The binder covered a mixed surface of an L,D-transpeptidase: exposed strand edges, a nonpolar proline–isoleucine patch, an acidic turn beside aromatic side chains, and a polar site containing histidine, cysteine and arginine. All structures and outcomes described here were computed, not measured.

Target sequence: MLTNPSIRRSVMLLCFGAAGLLLAAEWHIMRSRPDPVATPIRPTRVSQLATLLRQSPLPNMVREARLVIRLGPKKLEYYEGETLIKQYDIAVGQADWETPVGHFSVLDLRENPLWKHPITGKAIPTGPENPLGSRWIGFAYDDEYHIGIHGTNQEELVGQAVSHGCVRMRDGEIQELYQKLAIGTPITVSPE

Starting 64-residue minibinder: RELSDEEVDALVALAGEDPEDRQMDAMPIEDDDDQSPEAIRRRARRFFRRHPRILRRLLRRLRQ

Predicted starting complex, target first:
């Protein structure tokens, strides 16, 4: 019962298979290749900005900021470190267009966003006809569409599962939250 | 089932006037400003394939 079939298989493959020799050679080549190396990789502008922010001695409350979106309770929680600072009521995605669960970060921030109608393509500036309200905080993509947190011109729907995947906030509240965010701020979307 | 160009044009007109459709917060990734009828039909067909409930609601209105 302690016969080791793994050893038998490995020996047979190495002894009889040219494929085994090719795999071993390929692995050896991959280990050997790092040596053309040695040139330090110059940081990109994004990497340089990230390095500067990590090295800054300034107060770093933006780097400690994070959001938790709780889909069941329909709440958005703003934290600084481990401390919950404020909680907001939200609208979330409805059945078949649920807001995606997972770990994200702020990818895009816009004041007074232009809304392009997804069917007609008509561009609509901020105002009563624009469903995005006064702020856009993008954090995810559905194949062809952006998903984000945005304001609303119909605050009575906040607290309901009514969107096509986005998170909606009362307009005054998203304006307050928006000031605390930066590109890269973590966002966790939890089913509960 | 394929929608004719005439059906798509009628659905686009209904979507432009429907107050519930102003609450569509889908934001297209593609930045396409082409306003030709062919481009509008292409965008509309793509949207309806992904949003069959919206298509059914608009078709219901069209048949009334």

Each step applied swaps to the template, the best design up to that point. Residues belong to the binder unless introduced as the target's.

## Step 1: F48W

F48, in helix 3, rested against target I119. With F48W, predicted binding was about as strong as the template's, which was retained. Tryptophan met the same residue, suggesting that the larger ring added little.

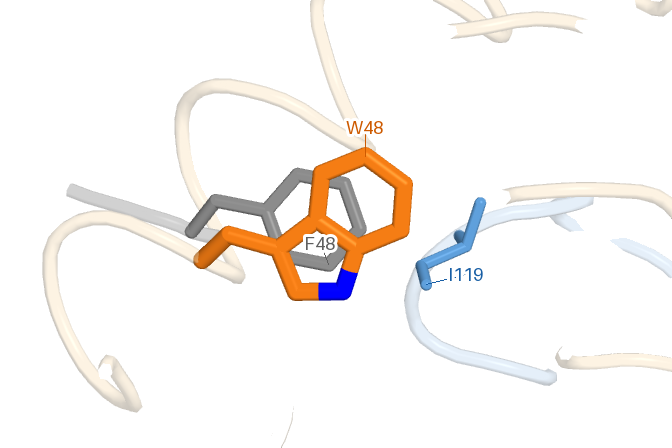
F48W beside target I119, with the old side chain gray, the new one orange and the target blue. Only one of the repeated predictions is pictured each time, with dashes for its possible hydrogen bonds; only those that persist from model to model count as bonds in the text.

## Step 2: M27Q+H51L

Loop residue M27 contacted target L132 and W136 and paired backbones with target H146; loop residue H51 touched target W97. M27Q+H51L was expected to weaken binding greatly. No reliable pose emerged, and neither swap could be blamed individually.

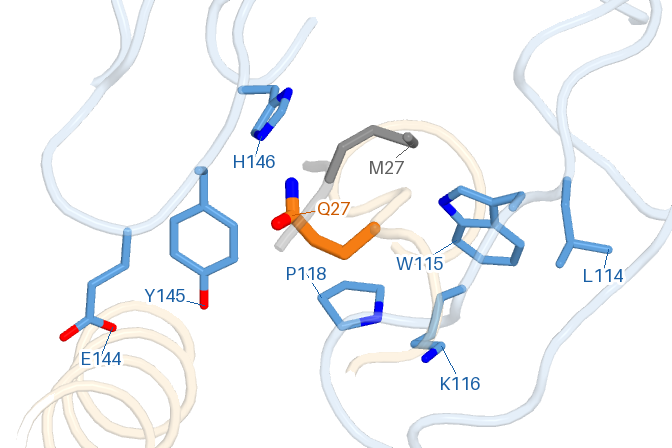
M27Q overlaid on the earlier pose, near target W115, Y145 and H146.

## Step 3: V12W+R22L

V12 in helix 1 touched target T120, and R22 in helix 2 touched target E129. With V12W+R22L, binding was predicted to be far poorer. The binder could not be placed confidently, leaving the cause unresolved.

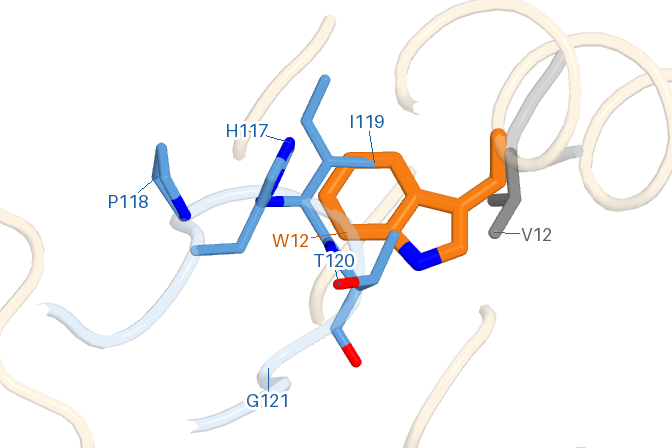
V12W overlaid on the earlier pose, near target I119 and T120.

## Step 4: D25L

Loop residue D25 hydrogen-bonded to target H150 and the target H164 backbone, and formed a salt bridge with target R168. On evaluation, D25L gave weaker predicted binding than the template. Its pose was uncertain, but leucine's inability to make those polar bonds was a plausible cause.

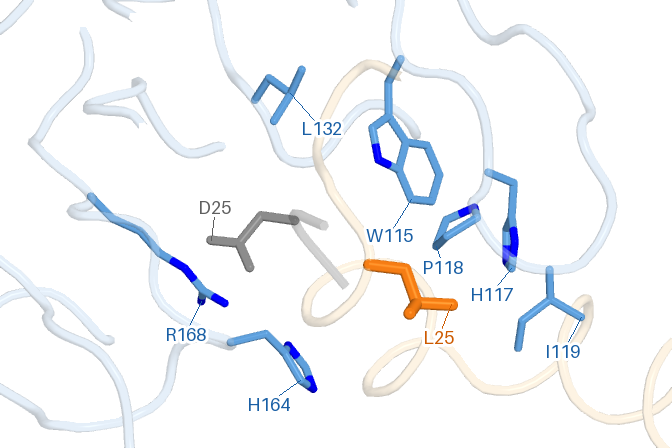
D25L overlaid on the earlier pose, near target H164 and R168.

## Step 5: G16E+M27I

G16 in helix 1 grazed target T120, while M27 lay against target L132 and W136. G16E+M27I was expected to strengthen binding and became the template. E16 contacted target T120 and formed a salt bridge with target K122; I27 kept methionine's contacts and added packing against target H146. The charge pair, the β-branched residue's preference for an extended backbone, or both may have helped.

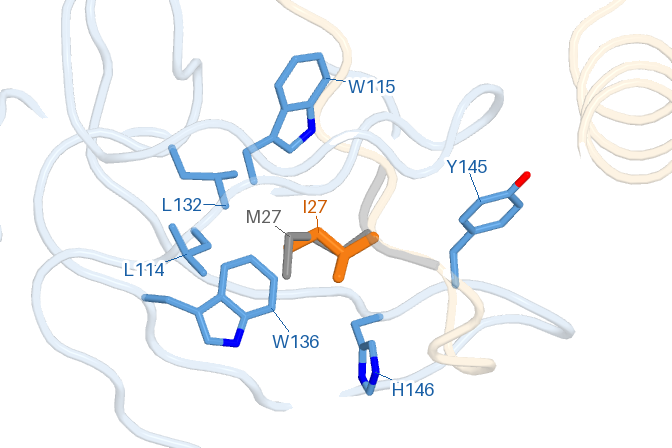
M27I with target L132, W136 and H146.

## Step 6: R22E+R50M

R22 now only brushed target W115 and P131; R50 in helix 3 formed a salt bridge with target D142 and touched target Y145. With R22E+R50M, modelled binding was poorer. E22 made a backbone hydrogen bond to target H164, but M50 kept only target Y145, and Q23 lost its bond to target R168. These polar losses probably outweighed the gain.

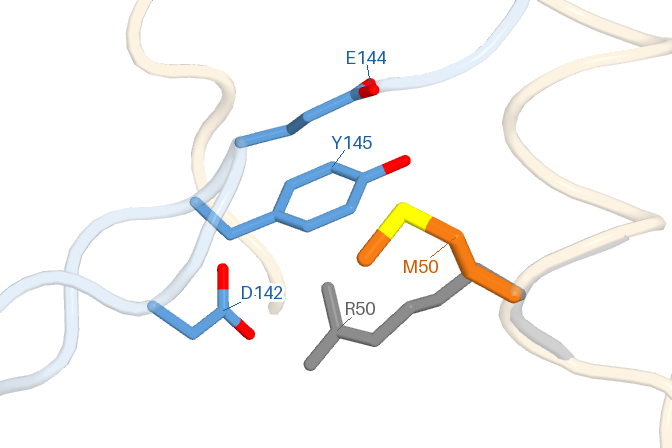
R50M with target D142, E144 and Y145.

## Step 7: A44M

A44 in helix 3 scarcely reached target I119. The A44M variant was computed to bind more weakly than the template. Methionine settled against target I119 while V12 and R43 lost hold of it, suggesting that the longer side chain displaced useful neighbours.

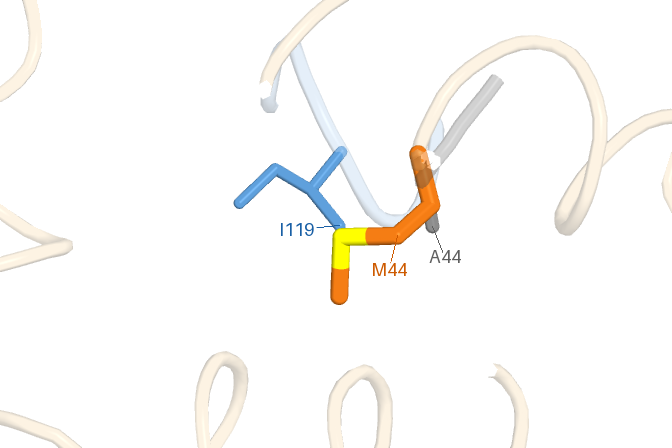
A44M beside target I119.

## Step 8: R50M

R50, the partner of target D142 and Y145, was next swapped alone. R50M was expected to weaken binding. Methionine touched target D143 but formed no salt bridge, implying that this acidic turn preferred a positive charge.

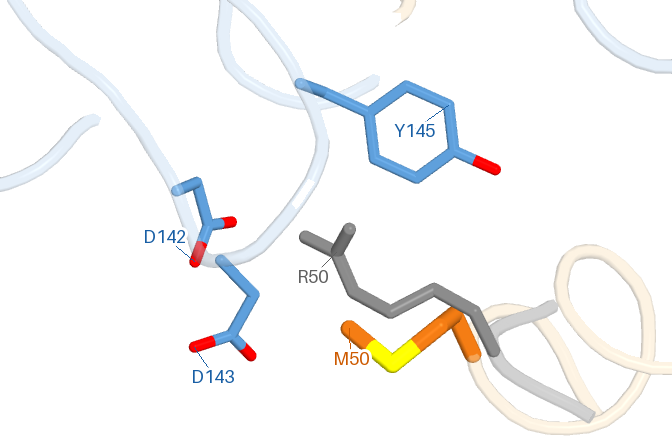
R50M with target D142, D143 and Y145.

## Step 9: F47A

F47 in helix 3 covered target P118 and I119. With F47A, binding was predicted to be poorer. Alanine reached only target I119, and Q35 and R43 lost their hydrogen bonds to that loop. The ring probably helped seat the helix on this nonpolar patch.

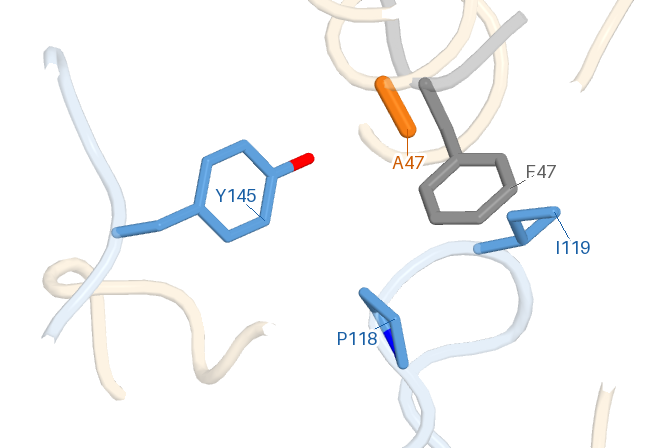
F47A with target P118, I119 and Y145.

## Step 10: D25H+I29Q

D25 engaged target H150, H164 and R168; loop residue I29 lay against target Y141, E144, Y145 and H146. Evaluation of D25H+I29Q predicted weaker binding than the template. In a shifted pose, H25 still bonded to target H150 but lacked the salt bridge, while Q29 merely grazed target H146. Either loss could have been responsible.

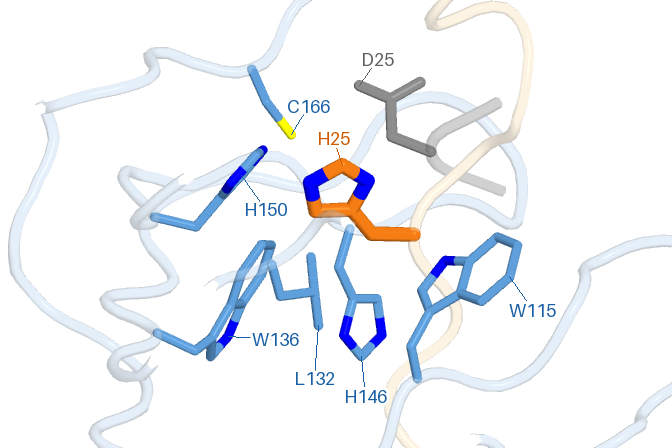
D25H near target L132, H150 and C166, with the old binder overlaid on the new pose.

## Step 11: I29Y+Q35D

Besides its packing, I29 paired backbones with target E144; loop residue Q35 hydrogen-bonded to the target T120 backbone. I29Y+Q35D was expected to weaken binding. Y29 preserved isoleucine's contacts and added a backbone hydrogen bond to target H146, whereas D35 lost glutamine's bond. Aspartate's lack of a side-chain donor may have mattered, although the swaps were not separated.

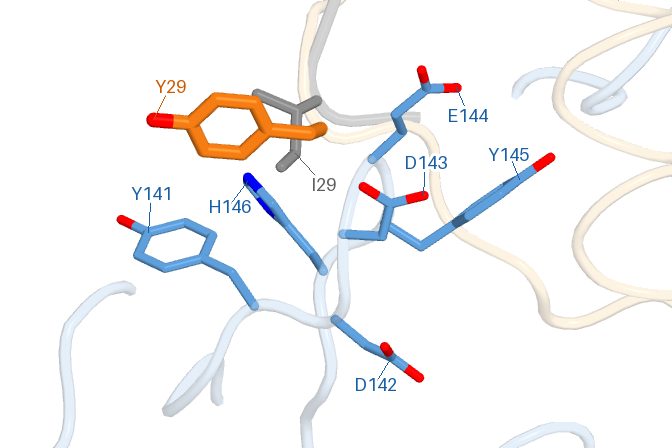
I29Y with target Y141, E144, Y145 and H146.

## Step 12: D21I+R22H

In helix 2, D21 had no stable target contact, and R22 skimmed target W115 and P131. With D21I+R22H, predicted binding was better, and both swaps entered the template. I21 lay against target H117 and P118, and H22 against target W115 and H117. Together, the less polar side chains probably suited this ring-rich surface better than the charged pair.

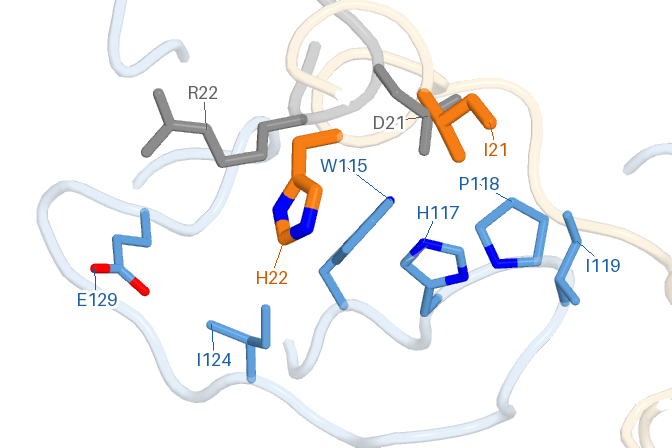
D21I+R22H with target W115, H117 and P118.

## Step 13: P28F+R50W

Loop residue P28 and R50 both touched target Y145, and R50 now formed salt bridges with target D143 and E144. The P28F+R50W variant was computed to bind more weakly than the template. F28 additionally reached target P118 and E144, and W50 rested on target D143 and Y145. Aromatic packing apparently failed to offset the lost salt bridges or proline's rigidity.

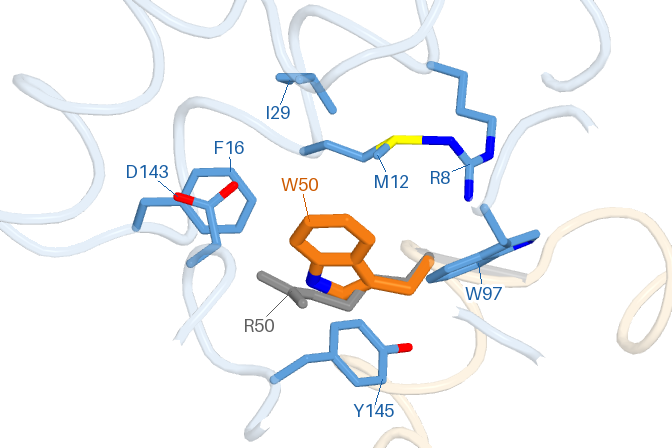
R50W near target W97, D143 and Y145, with the old binder overlaid on the new pose.

## Step 14: M24Q

Loop residue M24 touched target H164 and made a backbone hydrogen bond to target W115. M24Q was expected to strengthen binding and was carried forward. Glutamine kept both contacts and added target P118, whose backbone also accepted a new hydrogen bond from R46. The loop may have seated better, though the contacts did not explain the preference for an amide.

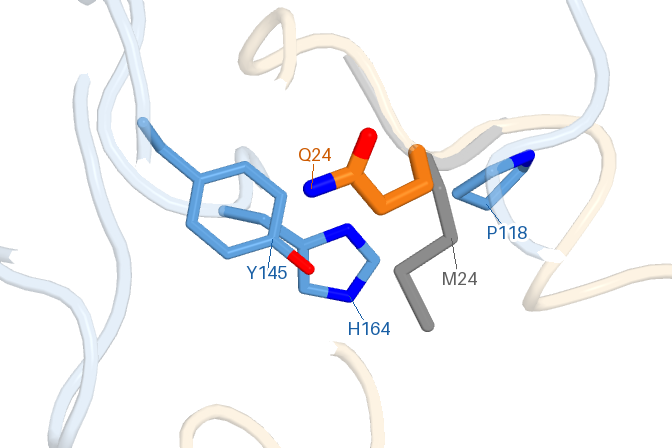
M24Q with target P118, Y145 and H164.

## Step 15: D25M

D25 bonded to target H150 and R168 and touched target C166. With D25M, modelled binding was far poorer. The pose moved, methionine touched only target H164, and Q24, A26 and I27 all lost contacts. The carboxylate therefore appeared to anchor the surrounding loop.

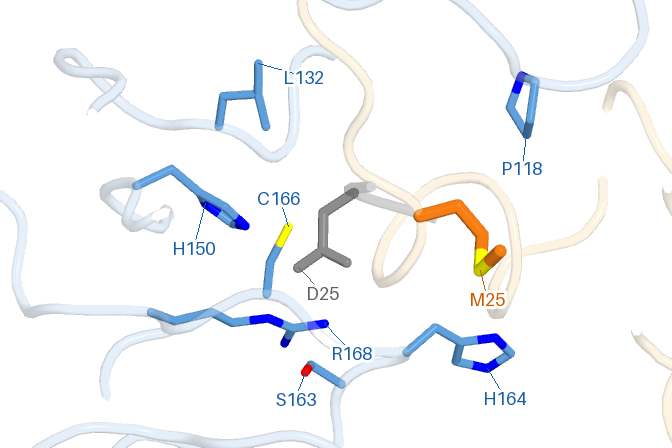
D25M with target H150, H164, C166 and R168.

## Step 16: R43A

R43 in helix 3 lay against target I119 and hydrogen-bonded to its backbone. On evaluation, R43A gave much weaker predicted binding than the template. Alanine kept the packing but not the bond, and Q23, Q35 and R46 also lost hydrogen bonds. Arginine's long, hydrogen-donating side chain probably supported a wider network.

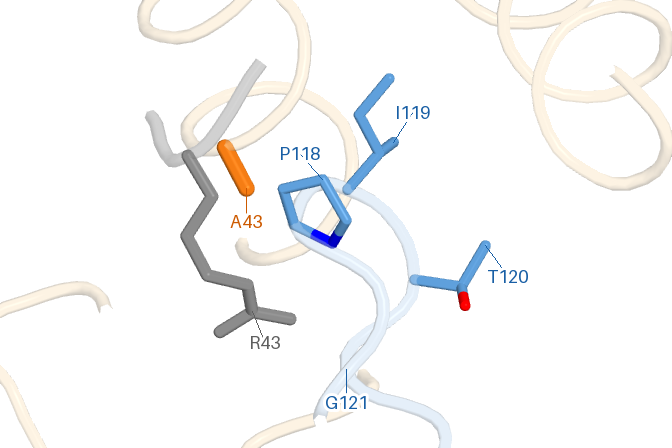
R43A with target P118, I119 and T120.

## Step 17: R53M

R53 in helix 4 hydrogen-bonded to target Q94 and leaned on target W97. R53M was expected to weaken binding greatly. Methionine made no lasting contact, and R50 and I54 each lost an interaction with target W97. The guanidinium group had probably secured this edge of the interface.

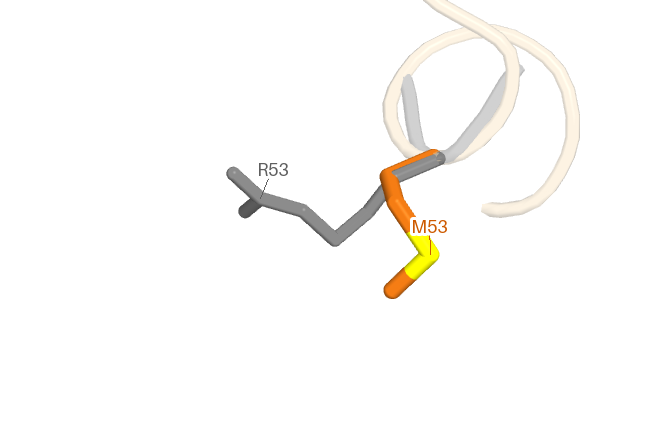
R53M, with the old binder overlaid on the new pose and no target residue close enough to draw.

## Final design and target preferences

The best design was that of step 14, carrying G16E+D21I+R22H+M24Q+M27I. It had a confidently modelled interface and far better predicted binding than the start.

Final sequence: RELSDEEVDALVALAEEDPEIHQQDAIPIEDDDDQSPEAIRRRARRFFRRHPRILRRLLRRLRQ

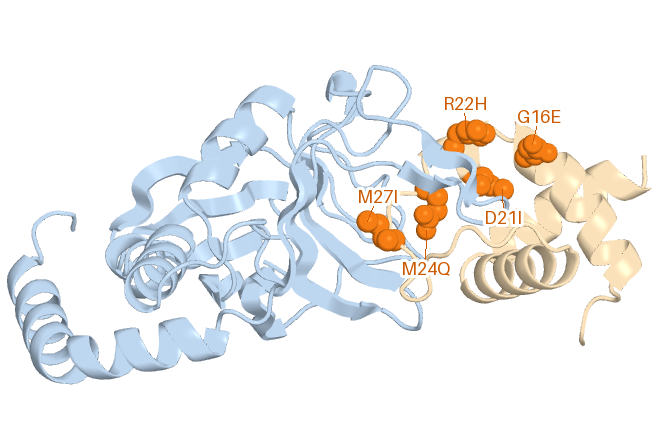
The final complex, with the target pale blue, the binder pale orange and side chains that differ from the start as orange spheres.

The predictions favored an extended binder loop pairing backbones with target E144 and H146, anchored by aspartate at position 25 against target H150 and R168. Glutamine was preferred to methionine at 24, and the best design carried isoleucines at 27 and 29 against the target's aromatic residues. Around this loop, the models favored phenylalanine at 47 over target P118 and I119, and arginines at 43, 50 and 53, facing the target's I119 backbone, acidic turn and Q94/W97 edge, respectively. E16 with I27, and I21 with H22, were supported only as pairs.

The predictions argued against replacing D25 or those arginines with nonpolar residues, trimming F47 to alanine, or crowding target I119 with a long side chain at 44. A larger ring at 48 brought no predicted benefit.